The starting design is a nanobody of 123 residues, and its target is a NIPSNAP family protein from Bosea. How it sits on that target is uncertain, since modelling finds no reliable placement for it. Every structure and every change in binding described here is computed, not measured.

Target sequence: MIHQLRIYEIFERNKGAFHARFRDHAMRIMARHGFQIVAMWETASAGRTEFAYILAWPDNETRTAHWTTFLADPEWIEIKRVTSIEYGNLVGIVEDRIMTLTDYSPTGAISA

Starting design: QVQLQESGGGLVQAGGSLRLSCTTSGFTSPLVVVSWFRQAPGEEREFVGAIIAVNGKADYADSVKGRFTISRDNAKNTFYLQMNSLKTEDTAVYYCAAISFDRGLLDDEYDYWGQGTQVTVSS

Structure prediction before any mutation:
């Protein structure tokens, strides 16, 4: 099992639209494509607002396959297009980390 | 050097057909999605359709469903947009765009874009 940390730069002026898009659309479309979201956070760091979430995957092949089908989902593509027109960019810089759980991590610390 | 290059644009009469090509080169990692967009003068860029590079599965905007088909060359790095039953409202600059694992999985943007090719549909 591997984990994927995603960190999005988001913007105070339109983060309400970002959260609505993620909460009301991205999560269910991700679920349709077999994503397992462990948890989601908002934070401020280094002078920017960030949205962070962790995904759990059985292996890298599954991660790649499901990201591929999610990004090609026509409903998701259209939602991003519409929100970009209405609100501008909701996401800035994206950071992505593929992680392996250490064997001393507390059991159940990451519910998946 | 990563490049996308569109070709095949031109003038065509309403009801006619045209095939656009998107030639891809310079990628060091597999492509994930190749998509077609269009933009008419004074309008916002509009999604046309997308294809999953590894398996050829495609999907389309409602405005072009049944008229447009996206495909890929089985042996080459070229993707096609076949446009049938063209209408004057299909007049636009058509762009191909791609997502690749080279740049990560960006949520809001395609990593790479072509220069565009003009399609003009006359009545």
């Amino acid at each position: 099992m591997i984990h994927q940390l995603r960190i999005y730069e988001i913007f105070e002026r339109n983060k309400g639209a970002f959260h609505a898009r993620f909460r009301d659309h991205a999560m269910r479309i991700m679920a349709r494509h077999g994503f397992q979201i462990v948890a989601m956070w908002e934070t401020a760091s280094a002078g920017r607002t960030e949205f962070a979430y962790i995904l759990a995957w059985p292996d890298n092949e599954t991660r790649t396959a499901h990201w591929t089908t999610f990004l090609a989902d026509p409903e998701w593509i259209e939602i991003k297009r519409v929100t970009s027109i209405e609100y501008g960019n909701l996401v800035g810089i994206v950071e992505d980390r593929i992680m392996t759980l250490t064997d001393y991590s507390p059991t159940g610390a990451i519910s998946a | 050097q990563v490049q996308l290059q569109e070709s095949g644009g031109g003038l065509v009469q309403a009801g006619g057909s045209l095939r656009l090509s998107c030639t891809t080169s310079g990628f060091t990692s597999p492509l994930v999605v190749v998509s077609w967009f269009r933009q008419a003068p004074g309008e916002e860029r509009e999604f046309v359709g997308a294809i999953i590079a590894v398996n050829g599965k495609a999907d389309y905007a409602d405005s072009v469903k049944g008229r447009f088909t996206i495909s890929r060359d089985n042996a080459k790095n070229t993707f096609y947009l076949q446009m049938n039953s063209l209408k004057t409202e299909d007049t636009a600059v058509y762009y191909c765009a791609a997502i690749s694992f080279d740049r990560g999985l960006l949520d809001d943007e395609y990593d790479y874009w072509g220069q565009g090719t003009q399609v003009t549909v006359s009545s």

Residues are numbered sequentially along each chain, not by an antibody scheme. All substitutions are in the binder, whose three variable loops are CDR1, CDR2 and CDR3. Each candidate is built from and compared with the running best, initially the starting design.

What do methionine in place of Asp59 (CDR2) and glutamate in place of Asp107 (CDR3) do to binding?

Prediction: Essentially nothing. One substitution removes a negative charge and the other lengthens an acidic side chain, but the placement stays uncertain. The starting design is kept.

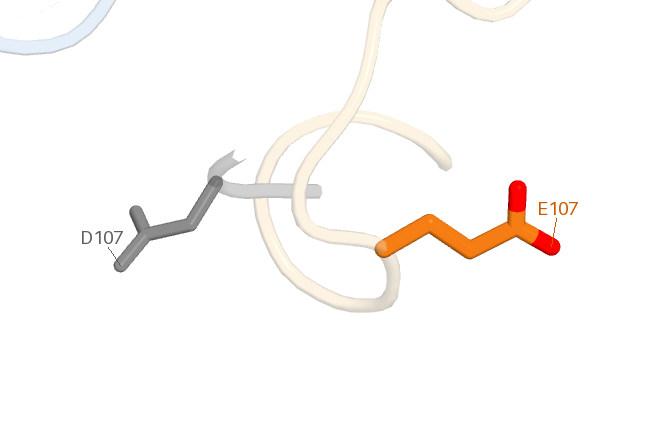
Glutamate (orange) in place of Asp107 (gray), with the old binder overlaid on the new pose and no target residue (blue in other close-ups) near enough to draw. The close-ups each come from a single predicted structure, whose polar contacts are dashed; only those that persist from model to model count as bonds in the text.

With isoleucine in place of Val32 (CDR1) and valine in place of Ile52 (CDR2), would the binder lose grip?

Prediction: Yes, its grip would loosen. One branched side chain gains a carbon and the other loses one. There are no dependable contacts to explain the loss, and both are dropped.

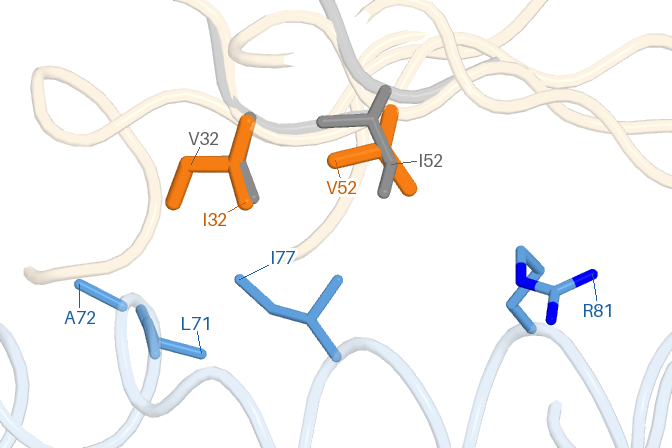
Isoleucine in place of Val32 and valine in place of Ile52, overlaid near target Leu71, Ala72, Ile77 and Arg81.

If you tried threonine in place of Ile52 and leucine in place of Ile99 (CDR3), what would you anticipate?

Prediction: A decline. Position 52 becomes smaller and more polar, while 99 changes its branching. With the placement unresolved the cause is unclear, and neither is kept.

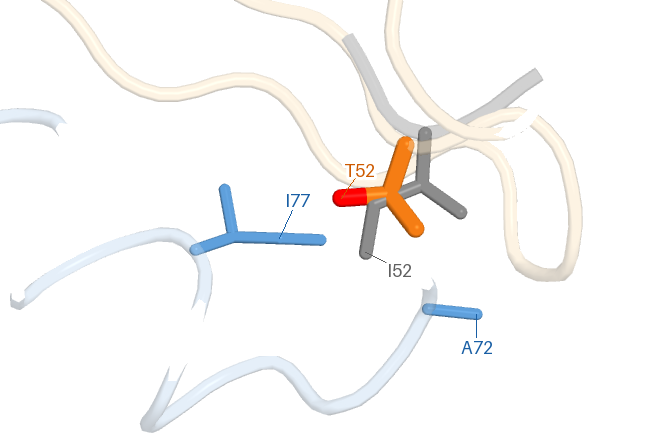
Threonine in place of Ile52, overlaid near target Ala72 and Ile77.

What verdict describes binding with alanine in place of Phe101 and isoleucine in place of Leu105, both in CDR3?

Prediction: Decline. Losing an aromatic ring and moving a branch toward the backbone could cost hydrophobic contact, though no trustworthy structure shows this. The running best stands.

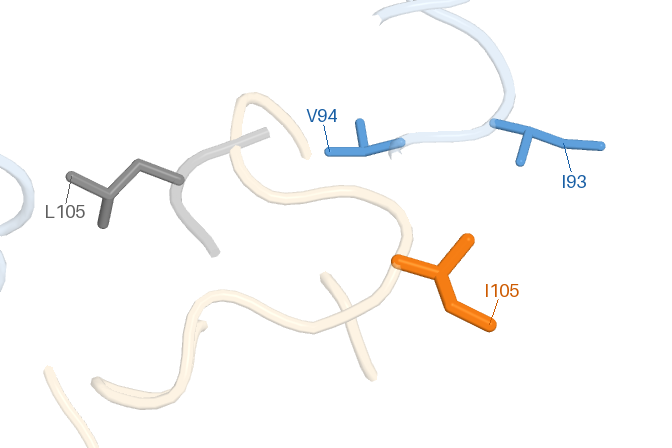
Isoleucine in place of Leu105, overlaid near target Ile93 and Val94.

Are phenylalanine in place of Ile99 and valine in place of Leu106 harmful or helpful to the complex?

Prediction: Harmful. Both CDR3 positions stay hydrophobic, so size or shape may matter, but their contacts are unknown. The pair is discarded.

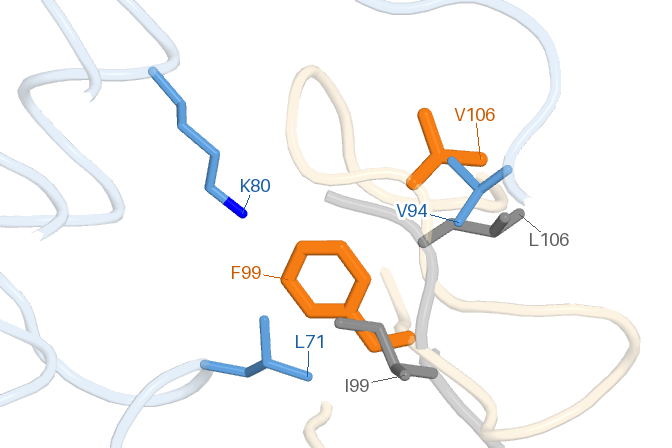
Phenylalanine in place of Ile99 and valine in place of Leu106, with target Leu71, Lys80 and Val94.

Briefly, how do serine in place of Val32 and leucine in place of Asp108 (CDR3) affect binding?

Prediction: They impair it. CDR1 gains a hydroxyl and CDR3 trades a charge for a hydrocarbon. No settled placement reveals which matters, and neither carries forward.

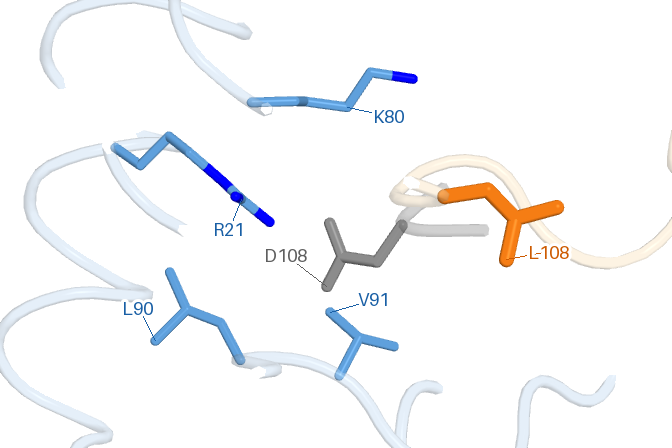
Leucine in place of Asp108, with target Arg21, Lys80, Leu90 and Val91.

Would a candidate with leucine in place of Val32 and phenylalanine in place of Val33 lose grip on the target?

Prediction: Yes, its hold would weaken. Enlarging two neighbours in CDR1 might cause crowding, but the placement is too doubtful to tell. The starting design remains the running best.

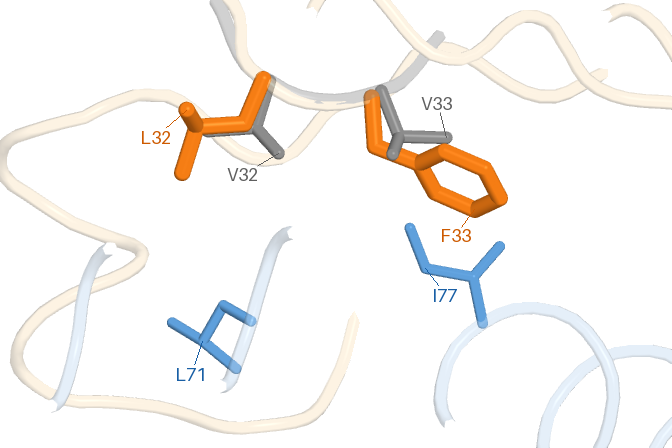
Leucine in place of Val32 and phenylalanine in place of Val33, overlaid near target Leu71 and Ile77.

What would you expect from isoleucine in place of Asp59 and methionine in place of Leu106?

Prediction: An improvement. The binder now has a credible placement, with its Ile59 against Pro74 in a target helix and its Met106 against Val94 in a target strand. Both partners are nonpolar, so shedding the charge at 59 and adding flexibility at 106 plausibly suit them, although the effects cannot be separated. This candidate becomes the running best.

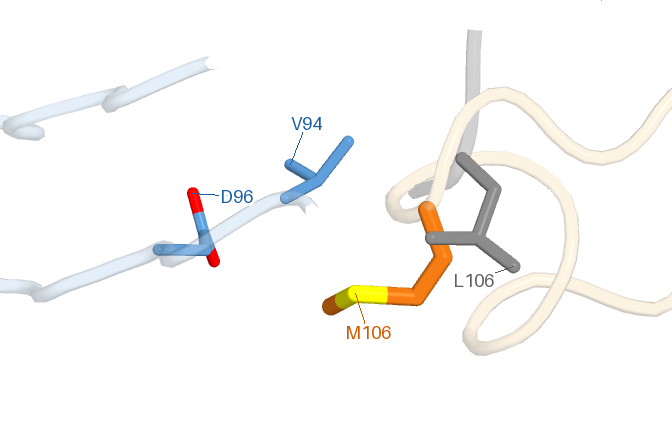
Methionine in place of Leu106, with target Val94 and Asp96.

What follows for binding from tryptophan in place of Ile59 and asparagine in place of Glu109 (CDR3)?

Prediction: Improvement. Trp59 keeps the contact with target Pro74, and a broad aromatic face is often a good partner for a proline ring. Where Glu109 only grazes target Ser84, Asn109 makes a hydrogen bond to target Asn89. Either could account for the gain, and both carry forward.

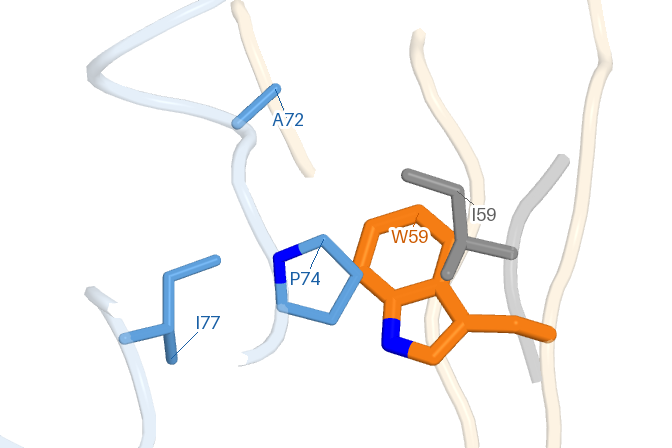
Tryptophan in place of Ile59, with target Ala72, Pro74 and Ile77.

Is it harmful or helpful to put leucine in place of Met106 and glutamate in place of Asn109?

Prediction: Harmful. Both restore starting residues. Met106 lies against target Val94 and Asp96, whereas the shorter leucine hardly reaches Val94. Glu109 gives up the hydrogen bond to target Asn89 for glancing contact with Lys80, Arg81 and Ser84.

Nearby, binder Asp107 gains a salt bridge to target Lys80 and takes over contact with target Val91 from binder Asp108, which also loses its bridge to target Arg21. The losses seem to outweigh the gains, and Met106 and Asn109 stay.

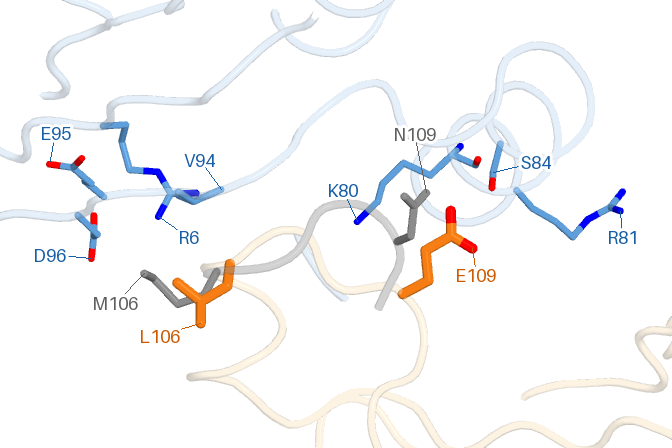
Leucine in place of Met106 and glutamate in place of Asn109, with target residues including Lys80, Arg81, Ser84, Val94 and Asp96.

What do alanine in place of Gly104 and isoleucine in place of Leu105, both in CDR3, do to binding?

Prediction: They impair it greatly. Alanine rests on target Leu71, which glycine only brushes. Ile105 retains the backbone hydrogen bond to target Arg6 but loses leucine's contact with target Trp67. That loss, or reduced backbone freedom without glycine, may explain the result. Neither is kept.

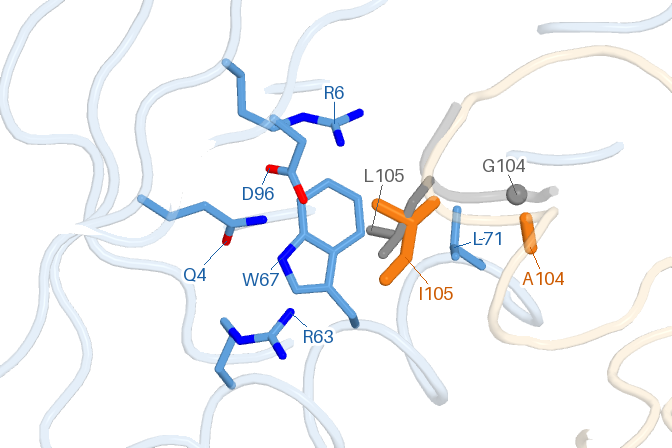
Alanine in place of Gly104 and isoleucine in place of Leu105, with target residues including Arg6, Trp67 and Leu71.

With leucine in place of Val32 and tyrosine in place of Phe101, would the binder lose grip?

Prediction: No, its grip would tighten. Val32 meets target Thr68, Leu71 and Ala72, while Leu32 meets only Leu71. Tyr101 keeps phenylalanine's contacts with target Thr64 and Trp67 and adds Thr68 and Leu71. A ring bearing a hydroxyl may suit this helix, which mixes polar and hydrophobic side chains.

Elsewhere, binder Leu105 reaches target Leu71, and binder Asp107 forms salt bridges with target Arg21 and Lys80, as binder Asp108 releases Arg21 and Val91. The gain may therefore be spread across CDR3. Both substitutions enter the running best.

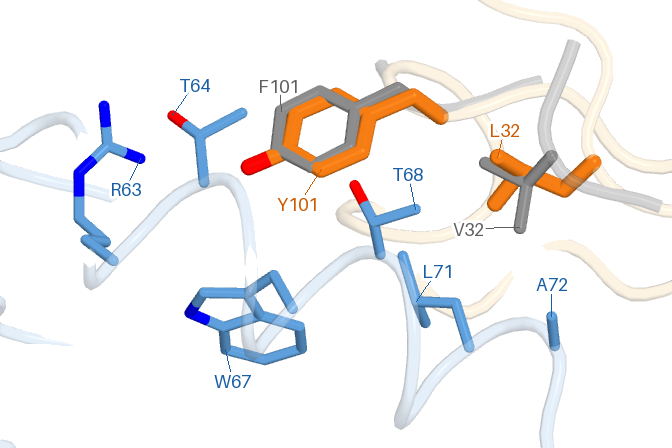
Leucine in place of Val32 and tyrosine in place of Phe101, with target residues including Thr64, Trp67, Thr68 and Leu71.

If you tried glutamate in place of Gly104 and lysine in place of Met106, what would you anticipate?

Prediction: A steep decline. In the running best, Gly104 skims target Leu71 and Met106 leans on target Val94. With the substitutions, the binder can no longer be placed reliably, perhaps because charges fit poorly beside these hydrophobic residues. The pair is dropped.

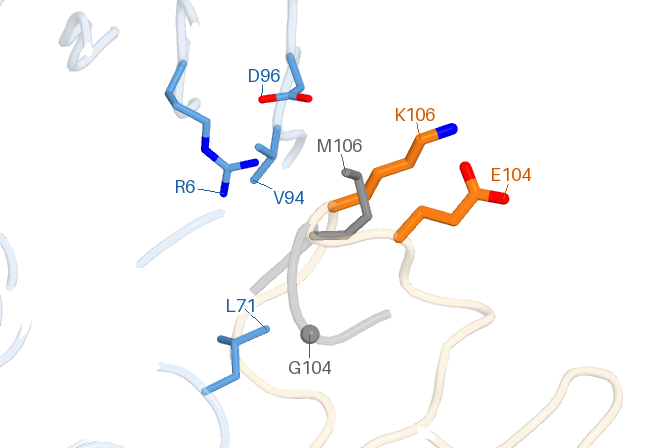
Glutamate in place of Gly104 and lysine in place of Met106, with target Arg6, Leu71, Val94 and Asp96.

Which verdict describes binding with alanine in place of both Val54 (CDR2) and Gly104?

Prediction: Decline. Position 54 has no lasting target contact either way, and Ala104 presses on target Leu71. Binder Leu105 and Met106 gain packing against target Arg6 and Asp96 respectively, and binder Asp108 pairs with target Arg21. However, binder Tyr101 loses target Thr64, and binder Asp107 loses its salt bridges. The added methyl may push CDR3 into a poorer arrangement. The running best is unchanged.

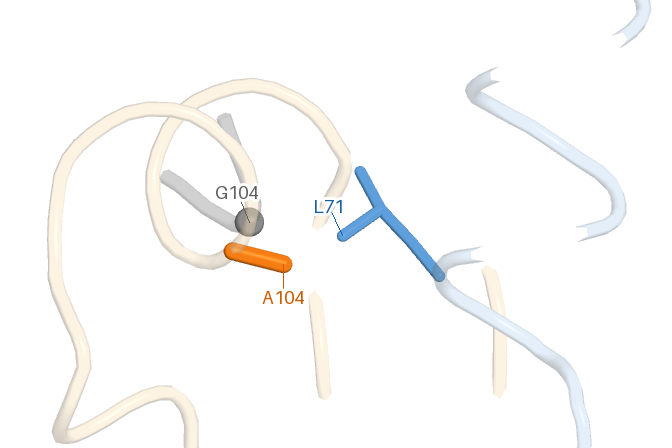
Alanine in place of Gly104, with target Leu71.

Are aspartate in place of Asn55 (CDR2) and alanine in place of Gly104 harmful or helpful?

Prediction: Harmful. Neither residue at 55 engages the target consistently. Ala104 again meets target Leu71, with the same gains at binder positions 105, 106 and 108 and the same loss of Asp107's salt bridges. Binder Ile99 also leaves target Ile77. The repetition casts suspicion on Ala104, though it is not tested alone. Neither is kept.

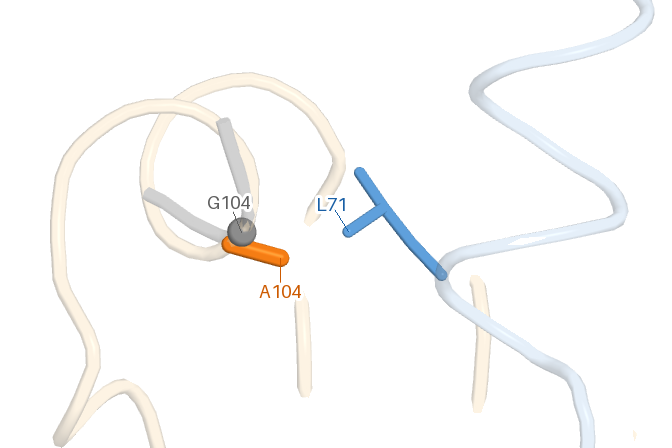
Alanine in place of Gly104, beside target Leu71.

Briefly, how do phenylalanine in place of Trp59 and tryptophan in place of Asn109 affect binding?

Prediction: They impair it severely. The smaller ring at 59 keeps target Pro74 but loses Ile77. Trp109 touches target Lys80, as asparagine does, and adds Arg81. Binder Leu32 gains target Thr68, but binder Val33 loses Ile77, and framework residues Phe37 and Phe47 lose target Arg81. The bulky tryptophan may be competing with the framework for that arginine. Both are discarded.

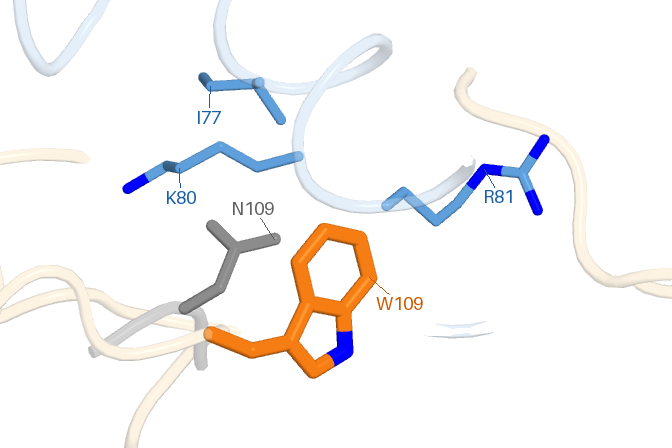
Tryptophan in place of Asn109, with target Ile77, Lys80 and Arg81.

The overall best has leucine in place of Val32, tryptophan in place of Asp59, tyrosine in place of Phe101, methionine in place of Leu106 and asparagine in place of Glu109. It is predicted to bind far better than the starting design, with moderate confidence in the modelled interface.

Final design: QVQLQESGGGLVQAGGSLRLSCTTSGFTSPLLVVSWFRQAPGEEREFVGAIIAVNGKAWYADSVKGRFTISRDNAKNTFYLQMNSLKTEDTAVYYCAAISYDRGLMDDNYDYWGQGTQVTVSS

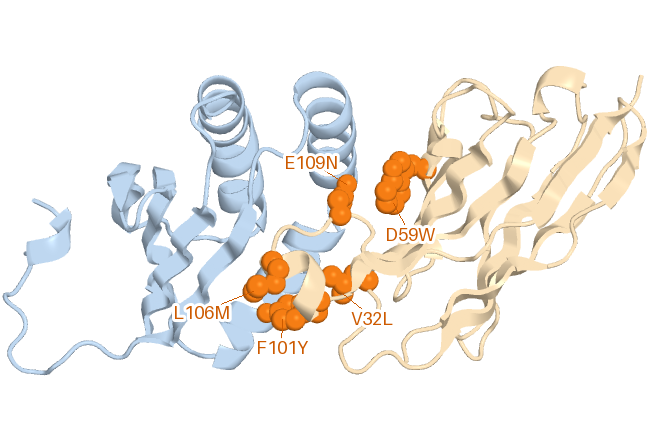
The whole final complex, with the target pale blue, the binder pale orange and side chains that differ from the start as orange spheres.

Against this target, the predictions favor hydrophobic and aromatic coverage of the helical surface. Binder Trp59 spans target Pro74 and Ile77, and binder Tyr101 lies along Thr64, Trp67, Thr68 and Leu71. In support, binder Leu32 meets target Leu71, binder Val33, Ile99 and Tyr110 gather around target Ile77, and framework Phe37 and Phe47 meet target Arg81.

Within CDR3, they also favor glycine at 104, leucine at 105 against target Trp67 with its backbone bonded to Arg6, and flexible methionine at 106 against target Val94. Aspartate at 107 complements target Arg21 and Lys80, while a small neutral amide at 109 sits beside Lys80.

They disfavor side chains at 104, charge near target Leu71 and Val94, isoleucine at 105, and a smaller ring at 59 combined with bulk at 109. Because the substitutions come in pairs, each preference is an inference. Throughout, a new contact is best judged alongside what the rest of the interface gives up.